# Nanobody mutations against a Nitrososphaerota lipoate-protein ligase

On this lipoate-protein ligase from Nitrososphaerota, the nanobody covers a patch of strands and loops with a helical stretch alongside. The surface includes phenylalanines, a methionine and a histidine, together with both acidic and basic side chains.

Target sequence: MDPDRDGTVVTAHTAKLEKMVRIRLDYSRQSRTIRSIRITGDFFMHPEDAIEGLETGLRGAELERDALRQRISSALAGTRCFGFDAESLAGAILDAGGGAP

Starting nanobody: QLQLVESGGGLVQAGGSLRLSCTASGRAVYMGWFRQGPGKEREFVALIKVGGGETYYADSVKGRFTISRDNAKNTLYLQMNSLKSEDTAVYYCAATVLRPGGIRNYIYWGKGTRVTVSS

The two are predicted to dock like this:
């Protein structure tokens, strides 16, 4: 996607949470919603494929702390995740999206 | 390819103790224990972060089980005290490793060691 053509912004952000987490974020500048996100880094997550469910579950989310936290918490339900949590990841995603006031 | 070999399982009376070991063939970032009881899904027991030493436990084992690691031997331990019949399971060693070009969550598993707790 070309962000200049469609109003989509693509960013890459490395956050030091409990561990290094790298975020590639494509979001709409106009609606401030996530179009796609990829999360990589040094973390433990079981089941192994829960990360794809988290990434998919964040599509369409507003770049707003409570909205992100709720979506991440829902996606992490029933998983074991170490290296980040819903609060810390929400903050990292907001930072990748240009921060919150 | 990381290899994980568990040992130390066996039959023990309720209230007793047992120590499990897991030797890893290579470097890991996290190591831990999961278990699978009869007719149940595999469940988390304990995890330790290699290097930093942070430990994590399932609520059902907190205060009774202790996870530890001998860095020199690349060996993970699970000390199990005050054992209950509900602890009967096959116990699996688990580990994650660093991968070149970024880490996607990939878990290596041992073949398991059986623990039976009798009344």
């Amino acid at each position: 996607m070309d962000p200049d053509r469609d109003g989509t912004v693509v960013t890459a952000h490395t956050a030091k949470l409990e561990k290094m987490v790298r975020i590639r974020l494509d979001y709409s500048r106009q609606s401030r919603t996530i179009r796609s996100i990829r999360i990589t880094g040094d973390f433990f997550m079981h089941p192994e494929d829960a990360i794809e469910g988290l990434e998919t579950g964040l599509r369409g989310a507003e770049l707003e702390r409570d909205a992100l936290r709720q979506r991440i918490s829902s996606a992490l339900a029933g998983t074991r995740c170490f290296g980040f949590d819903a609060e810390s990841l929400a903050g990292a995603i907001l930072d990748a999206g240009g921060g919150a006031p | 390819q990381l290899q994980l070999v568990e040992s130390g399982g066996g039959l023990v009376q309720a209230g007793g103790s047992l120590r499990l070991s897991c030797t890893a063939s290579g470097r890991a970032v996290y190591m831990g224990w999961f278990r699978q009881g009869p007719g149940k899904e595999r469940e988390f027991v304990a995890l330790i972060k290699v290097g930093g030493g942070e430990t994590y436990y399932a609520d059902s084992v907190k205060g009774r089980f202790t996870i530890s690691r001998d860095n020199a031997k690349n060996t993970l331990y699970l000390q199990m005290n005050s054992l209950k019949s509900e602890d009967t399971a096959v116990y699996y060693c688990a580990a994650t490793v660093l991968r070149p070009g970024g880490i996607r969550n990939y878990i290596y598993w041992g073949k398991g060691t059986r623990v039976t707790v009798s009344s």

Every effect described here rests on a computed assessment of a predicted interface, so neither structures nor outcomes are measured. Numbering is sequential along each chain and follows no antibody scheme. Each mutant is made from, and compared with, the current lead, initially the starting nanobody.

1. L47F, just before CDR2, comes out behind in the prediction. Binder Leu47 rests against target Phe44 and Phe82, and with phenylalanine there the nanobody cannot be placed reliably. A larger, rigid ring may crowd the two target rings.

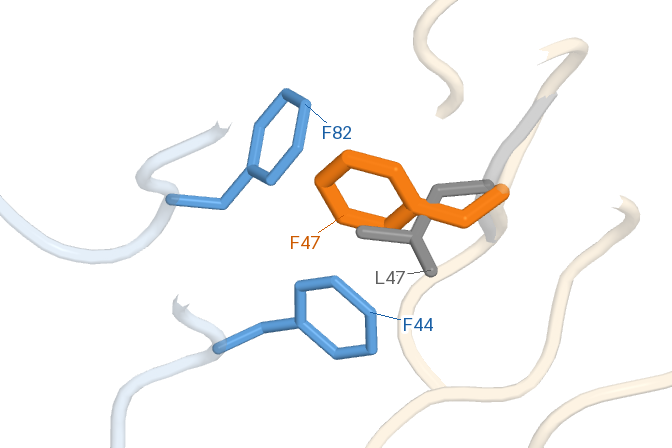
L47F laid onto the lead's pose near target Phe44 and Phe82, with the old side chain gray, the new one orange and target residues blue. Only one of the repeated predictions is pictured each time, with dashes for its possible hydrogen bonds; the description keeps to bonds found in a majority of the models.

2. With I107R in CDR3, the mutant falls behind the current lead. Binder Ile107 lies against target Phe44, His46 and Glu48, and its backbone hydrogen-bonds to that glutamate. Arginine could in principle pair with the acid, but no dependable pose emerges, suggesting that compact hydrophobic packing matters more.

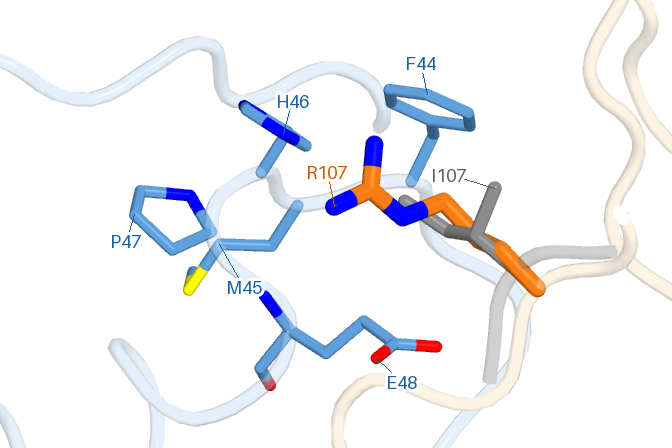
I107R overlaid on the lead's pose, beside target Phe44, His46 and Glu48.

3. The prediction puts Y106W, also in CDR3, behind. Binder Tyr106 only grazes target Glu48, yet the tryptophan mutant has an uncertain placement. So slight a contact does not explain the loss.

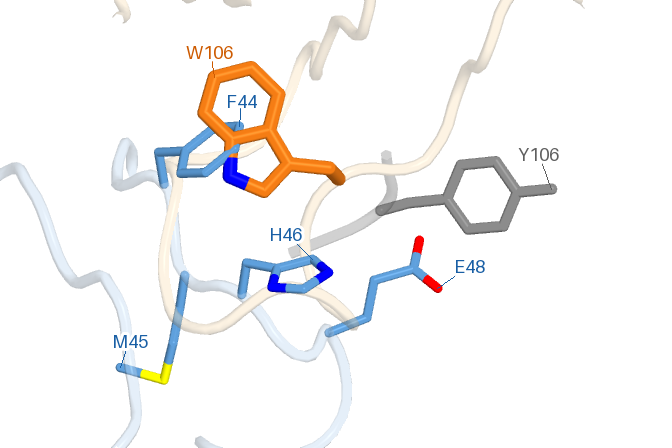
Y106W superimposed on the lead's pose, with target Phe44, Met45, His46 and Glu48.

4. I107A comes out behind as predicted structures are compared. Alanine removes most of the side chain that meets target Phe44, His46 and Glu48, and the complex is no longer modelled with confidence. Taken with the arginine result, this suggests the position needs nonpolar bulk.

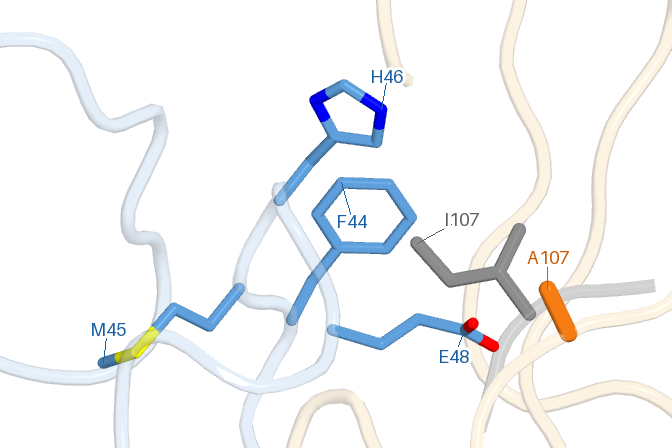
I107A laid onto the lead's pose, next to target Phe44, His46 and Glu48.

5. Y30W in CDR1 and N105Y in CDR3 together finish about level with the current lead, and neither is kept. Binder Tyr30 contacts target Phe43, Phe44 and Phe82, whereas tryptophan contacts target Lys19 and Phe44. Binder Asn105 touches target Met45 and hydrogen-bonds to its backbone, while tyrosine bonds to target Asp42 instead. The two mutations may each be neutral, or they may cancel.

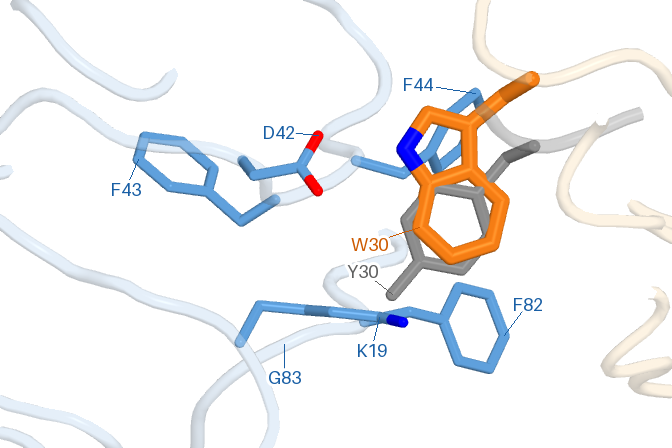
Y30W among target Lys19, Asp42, Phe43, Phe44 and Phe82.

6. Y30E trails the current lead in the prediction. The binder loses a ring that sat among target Phe43, Phe44 and Phe82, and its placement becomes doubtful. A carboxylate is costly to strip of water and probably suits these nonpolar neighbours poorly.

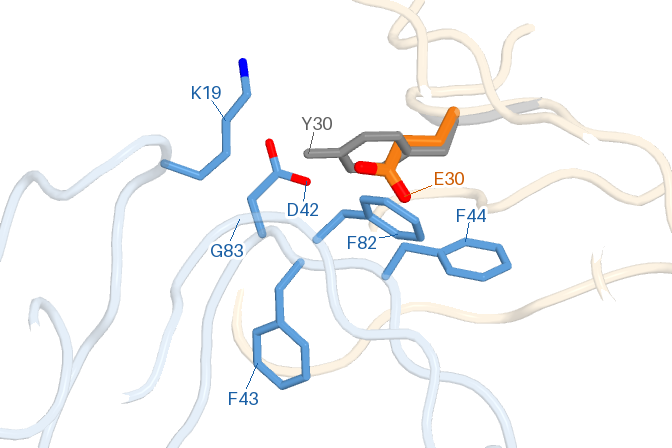
Y30E overlaid on the lead's pose, near target Phe43, Phe44 and Phe82.

7. Pairing Y30I with I103N in CDR3 leaves the mutant behind. In the current lead, binder Tyr30 meets the target phenylalanines and binder Ile103 lies over target Gly41. The mutant gives no trustworthy pose for comparison, and the loss cannot be assigned to either mutation.

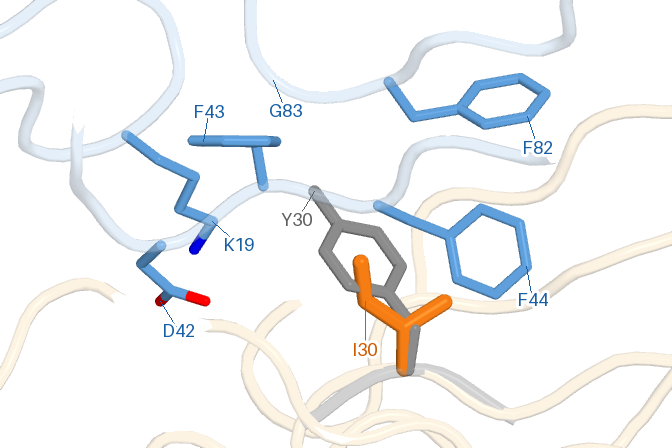
Y30I superimposed on the lead's pose, with target Phe43, Phe44 and Phe82.

8. T96Q with G102T, both in CDR3, comes out far ahead in the prediction and becomes the current lead. Binder Thr96 simply touches target Phe44. Glutamine keeps that contact and hydrogen-bonds to the backbone of target Phe43 and Met45, while binder position 102 has no consistent contact before or after. Elsewhere, binder Tyr30 leaves target Phe82 and bonds to the backbone of target Asp42, binder Tyr56 bonds to target Glu18, and binder Ile103 meets target Thr40. Glutamine's longer reach and its amide, both donor and acceptor, offer a plausible explanation, but neither mutation is tested alone.

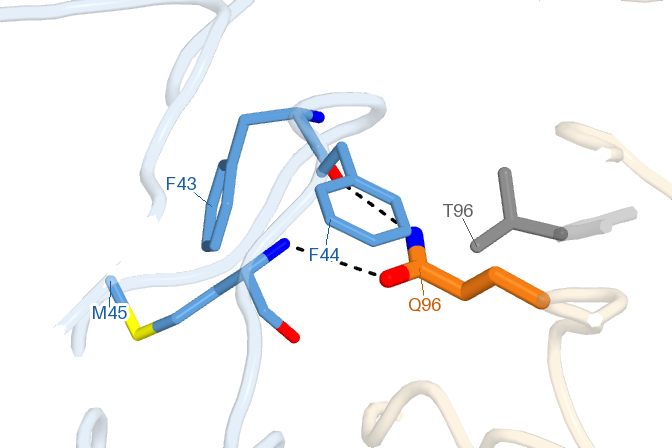
T96Q beside target Phe43, Phe44 and Met45.

9. Q96Y drops behind this new lead. Tyrosine still touches target Phe44 and hydrogen-bonds to target His46, but the backbone bonds disappear. Binder Phe34 also loses target Phe44, binder Lys49 its salt bridge to target Asp42, and binder Tyr56 its bond to target Glu18. The ring seems to unsettle the surrounding interface.

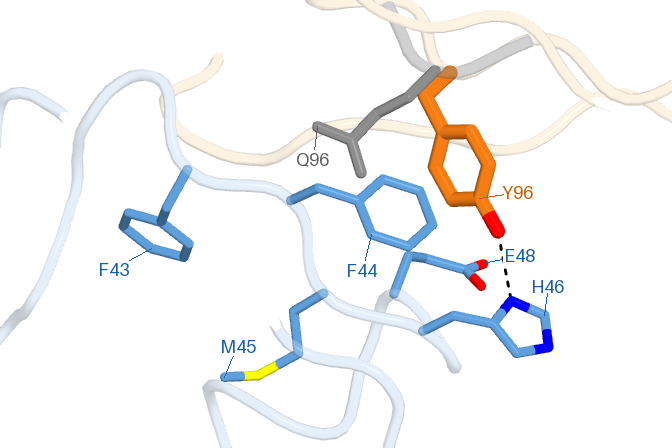
Q96Y with target Phe43, Phe44, Met45 and His46.

10. Y106W, now on the lead carrying Gln96 and Thr102, comes out behind in the prediction. Both the old and new rings merely brush target Glu48. The contacts leave this unexplained, though tyrosine is preferred in both backgrounds.

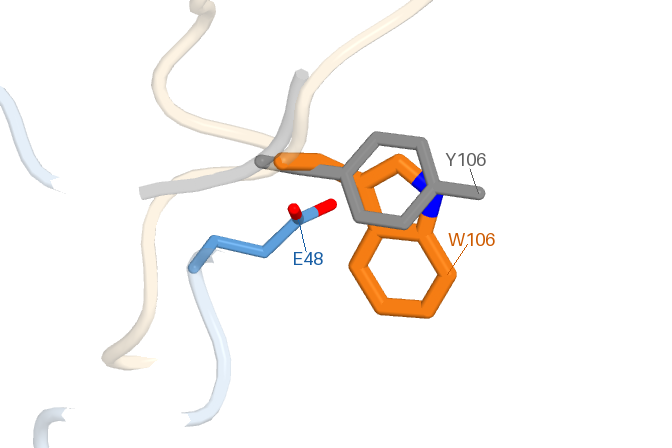
Y106W near target Glu48.

11. For K49N in CDR2, the prediction is essentially a tie, so the lead keeps its lysine. Binder Lys49 forms a salt bridge with target Asp42 but also lies against the like-charged target Lys19. Asparagine has only a glancing contact with that lysine. Losing an attraction and a repulsion together may balance out.

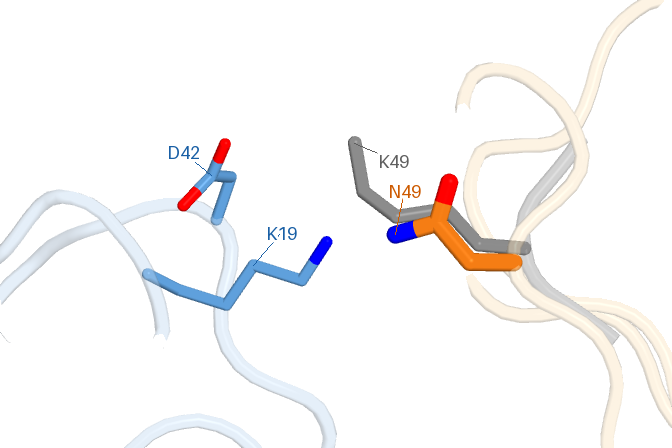
K49N with target Lys19 and Asp42.

12. G52D, in the same loop, moves ahead in the prediction and is carried forward. Glycine has no lasting contact here, while aspartate forms a salt bridge with target Lys19. Binder Lys49 also settles against target Asp42, and binder Arg104 gains a salt bridge to target Glu52. The added acid plausibly eases the closeness of the two lysines.

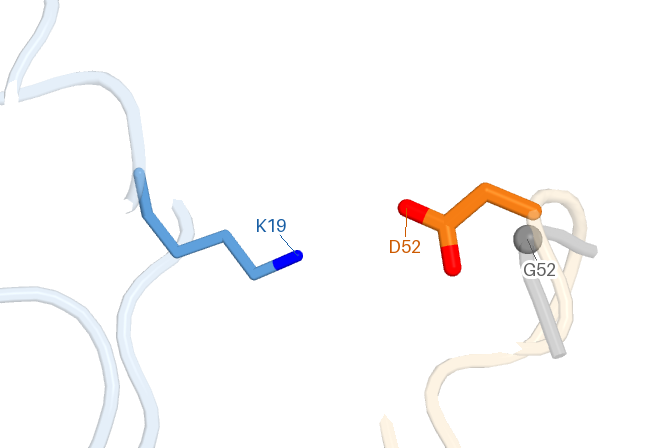
G52D beside target Lys19.

13. Combining Y56I, just past CDR2, with Q96Y puts the mutant far behind. Binder Tyr56 bonds to target Glu18 and leans on target Phe82, while binder Gln96 holds the backbone of target Phe43 and Met45. With both replaced, no reliable binding arrangement is found. Q96Y already lost ground on an earlier lead, but the share due to Y56I is not isolated.

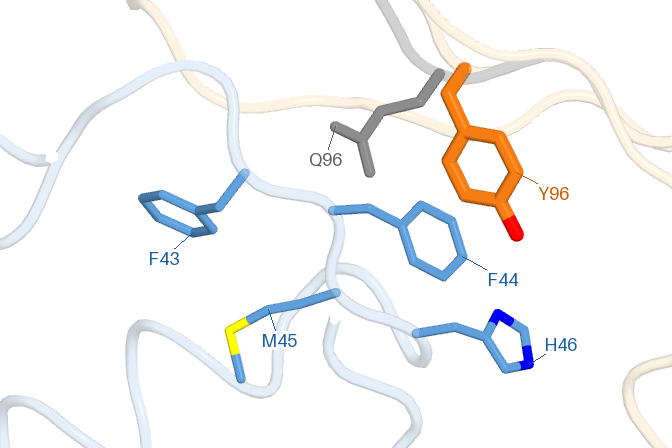
Q96Y near target Phe43, Phe44, Met45 and His46.

14. K49L comes out far behind in the prediction. Leucine gives up the contact and salt bridge with target Asp42 and scarcely reaches target Lys19. Binder Glu54 loses its salt bridge to that lysine, and binder Gln96 its bond to the backbone of target Met45. New contacts from binder Leu98, Gly101 and Arg104, to target Asp42, Arg22 and Ile51 respectively, do not compensate. Since asparagine was tolerated, the missing lysine salt bridge is an incomplete explanation. A nonpolar group may fit badly among these charges, especially with binder Asp52 now present.

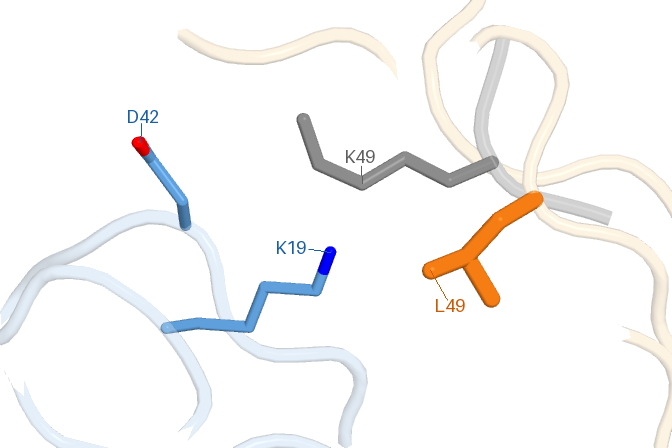
K49L with target Lys19 and Asp42.

15. I103D comes out ahead in the prediction and takes over as the current lead. Binder Ile103 by now only skims target Arg38 and Thr40. Aspartate forms a salt bridge with the arginine and sits against the threonine. This charge pairing apparently outweighs the hydrogen bonds lost between the binder Thr102 backbone and target Arg38, and between binder Asn105 and the target Phe43 backbone.

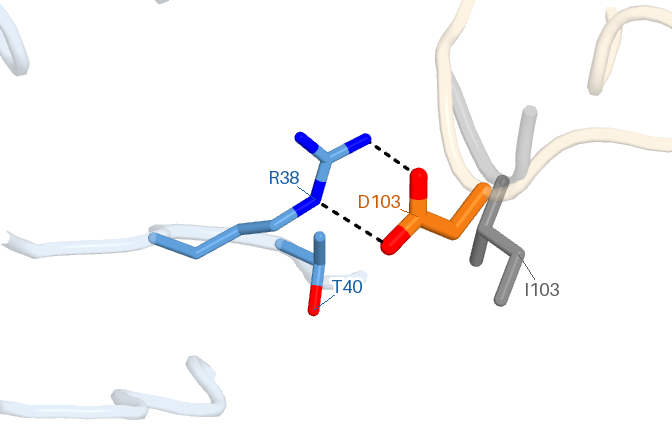
I103D beside target Arg38 and Thr40.

16. V29I in CDR1 runs about even with the current lead and is not adopted. Neither side chain engages the target consistently. Binder Lys49 no longer has its charge close to target Lys19, with no evident benefit.

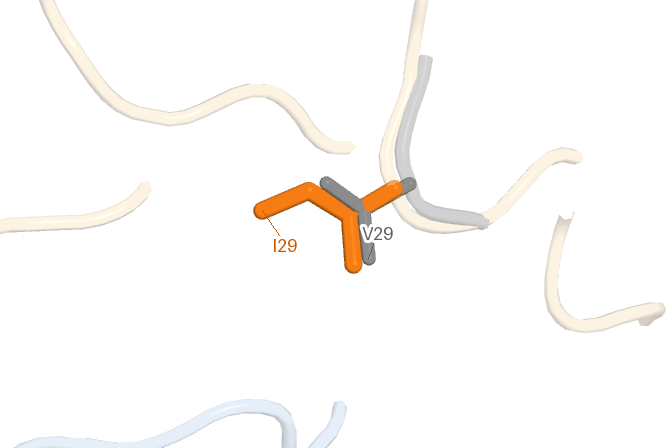
V29I, with no target residue close enough to be drawn.

17. Together, V29I and the CDR3 mutation L98R land behind in the prediction. Binder position 29 still makes no regular contact, and V29I alone was neutral, which points to L98R. Where leucine had no stable partner, arginine forms a salt bridge with target Asp42, and binder Lys49 loses both its bridge and its packing there. The arginine may be competing for an acid that is already paired, though the tolerated K49N suggests that displacing the lysine is not the whole cost.

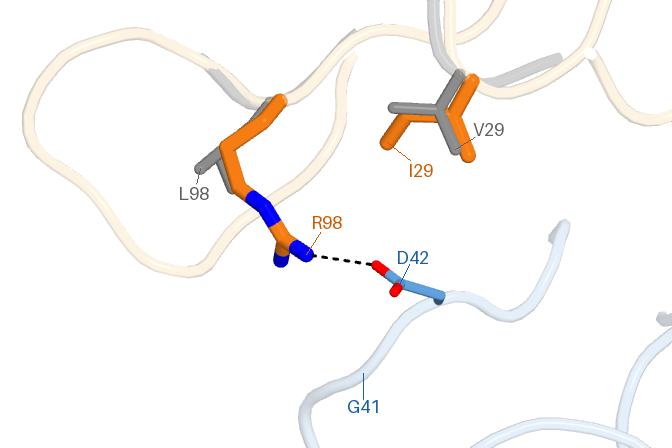
L98R and V29I, with target Gly41 and Asp42.

The best design is mutant 15, which carries G52D, T96Q, G102T and I103D. It comes out far ahead of the starting nanobody in the prediction, with a confidently modelled interface.

Final nanobody: QLQLVESGGGLVQAGGSLRLSCTASGRAVYMGWFRQGPGKEREFVALIKVGDGETYYADSVKGRFTISRDNAKNTLYLQMNSLKSEDTAVYYCAAQVLRPGTDRNYIYWGKGTRVTVSS

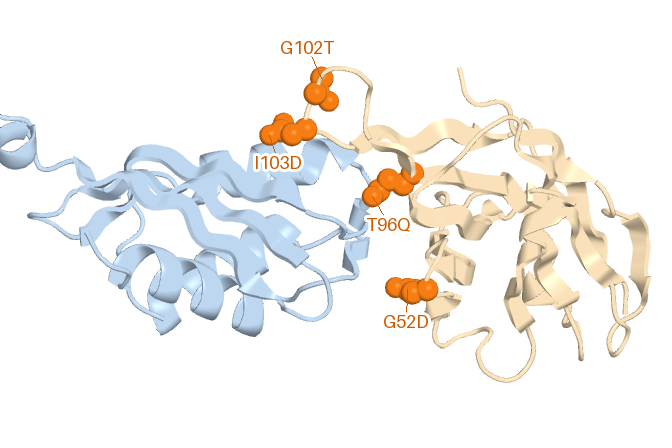
The final complex, with the target pale blue, the binder pale orange and side chains that differ from the start as orange spheres.

Against this target, the predictions favor a hydrophobic centre with well-placed polar groups around it. Binder Tyr30, Phe34, Phe44, Leu47, Tyr56, Ile107 and Trp109 together cover target Phe44, His46 and Phe82. Among the residues tried, binder position 30 does best with an aromatic ring, and positions 47 and 107 with branched aliphatic side chains. Glutamine at binder position 96, introduced alongside Thr102, reaches the backbone on either side of target Phe44.

At the edges, the predictions favor acids at binder positions 52 and 103, facing target Lys19 and Arg38, and a polar residue at binder position 49. Binder Arg104 pairs with target Glu52 and Glu55 in the model, although it is never varied. The binder changes they disfavor are rings at 47 or 96, tryptophan at 106, glutamate at 30, a charged or very small residue at 107, leucine at 49 and, probably, arginine at 98.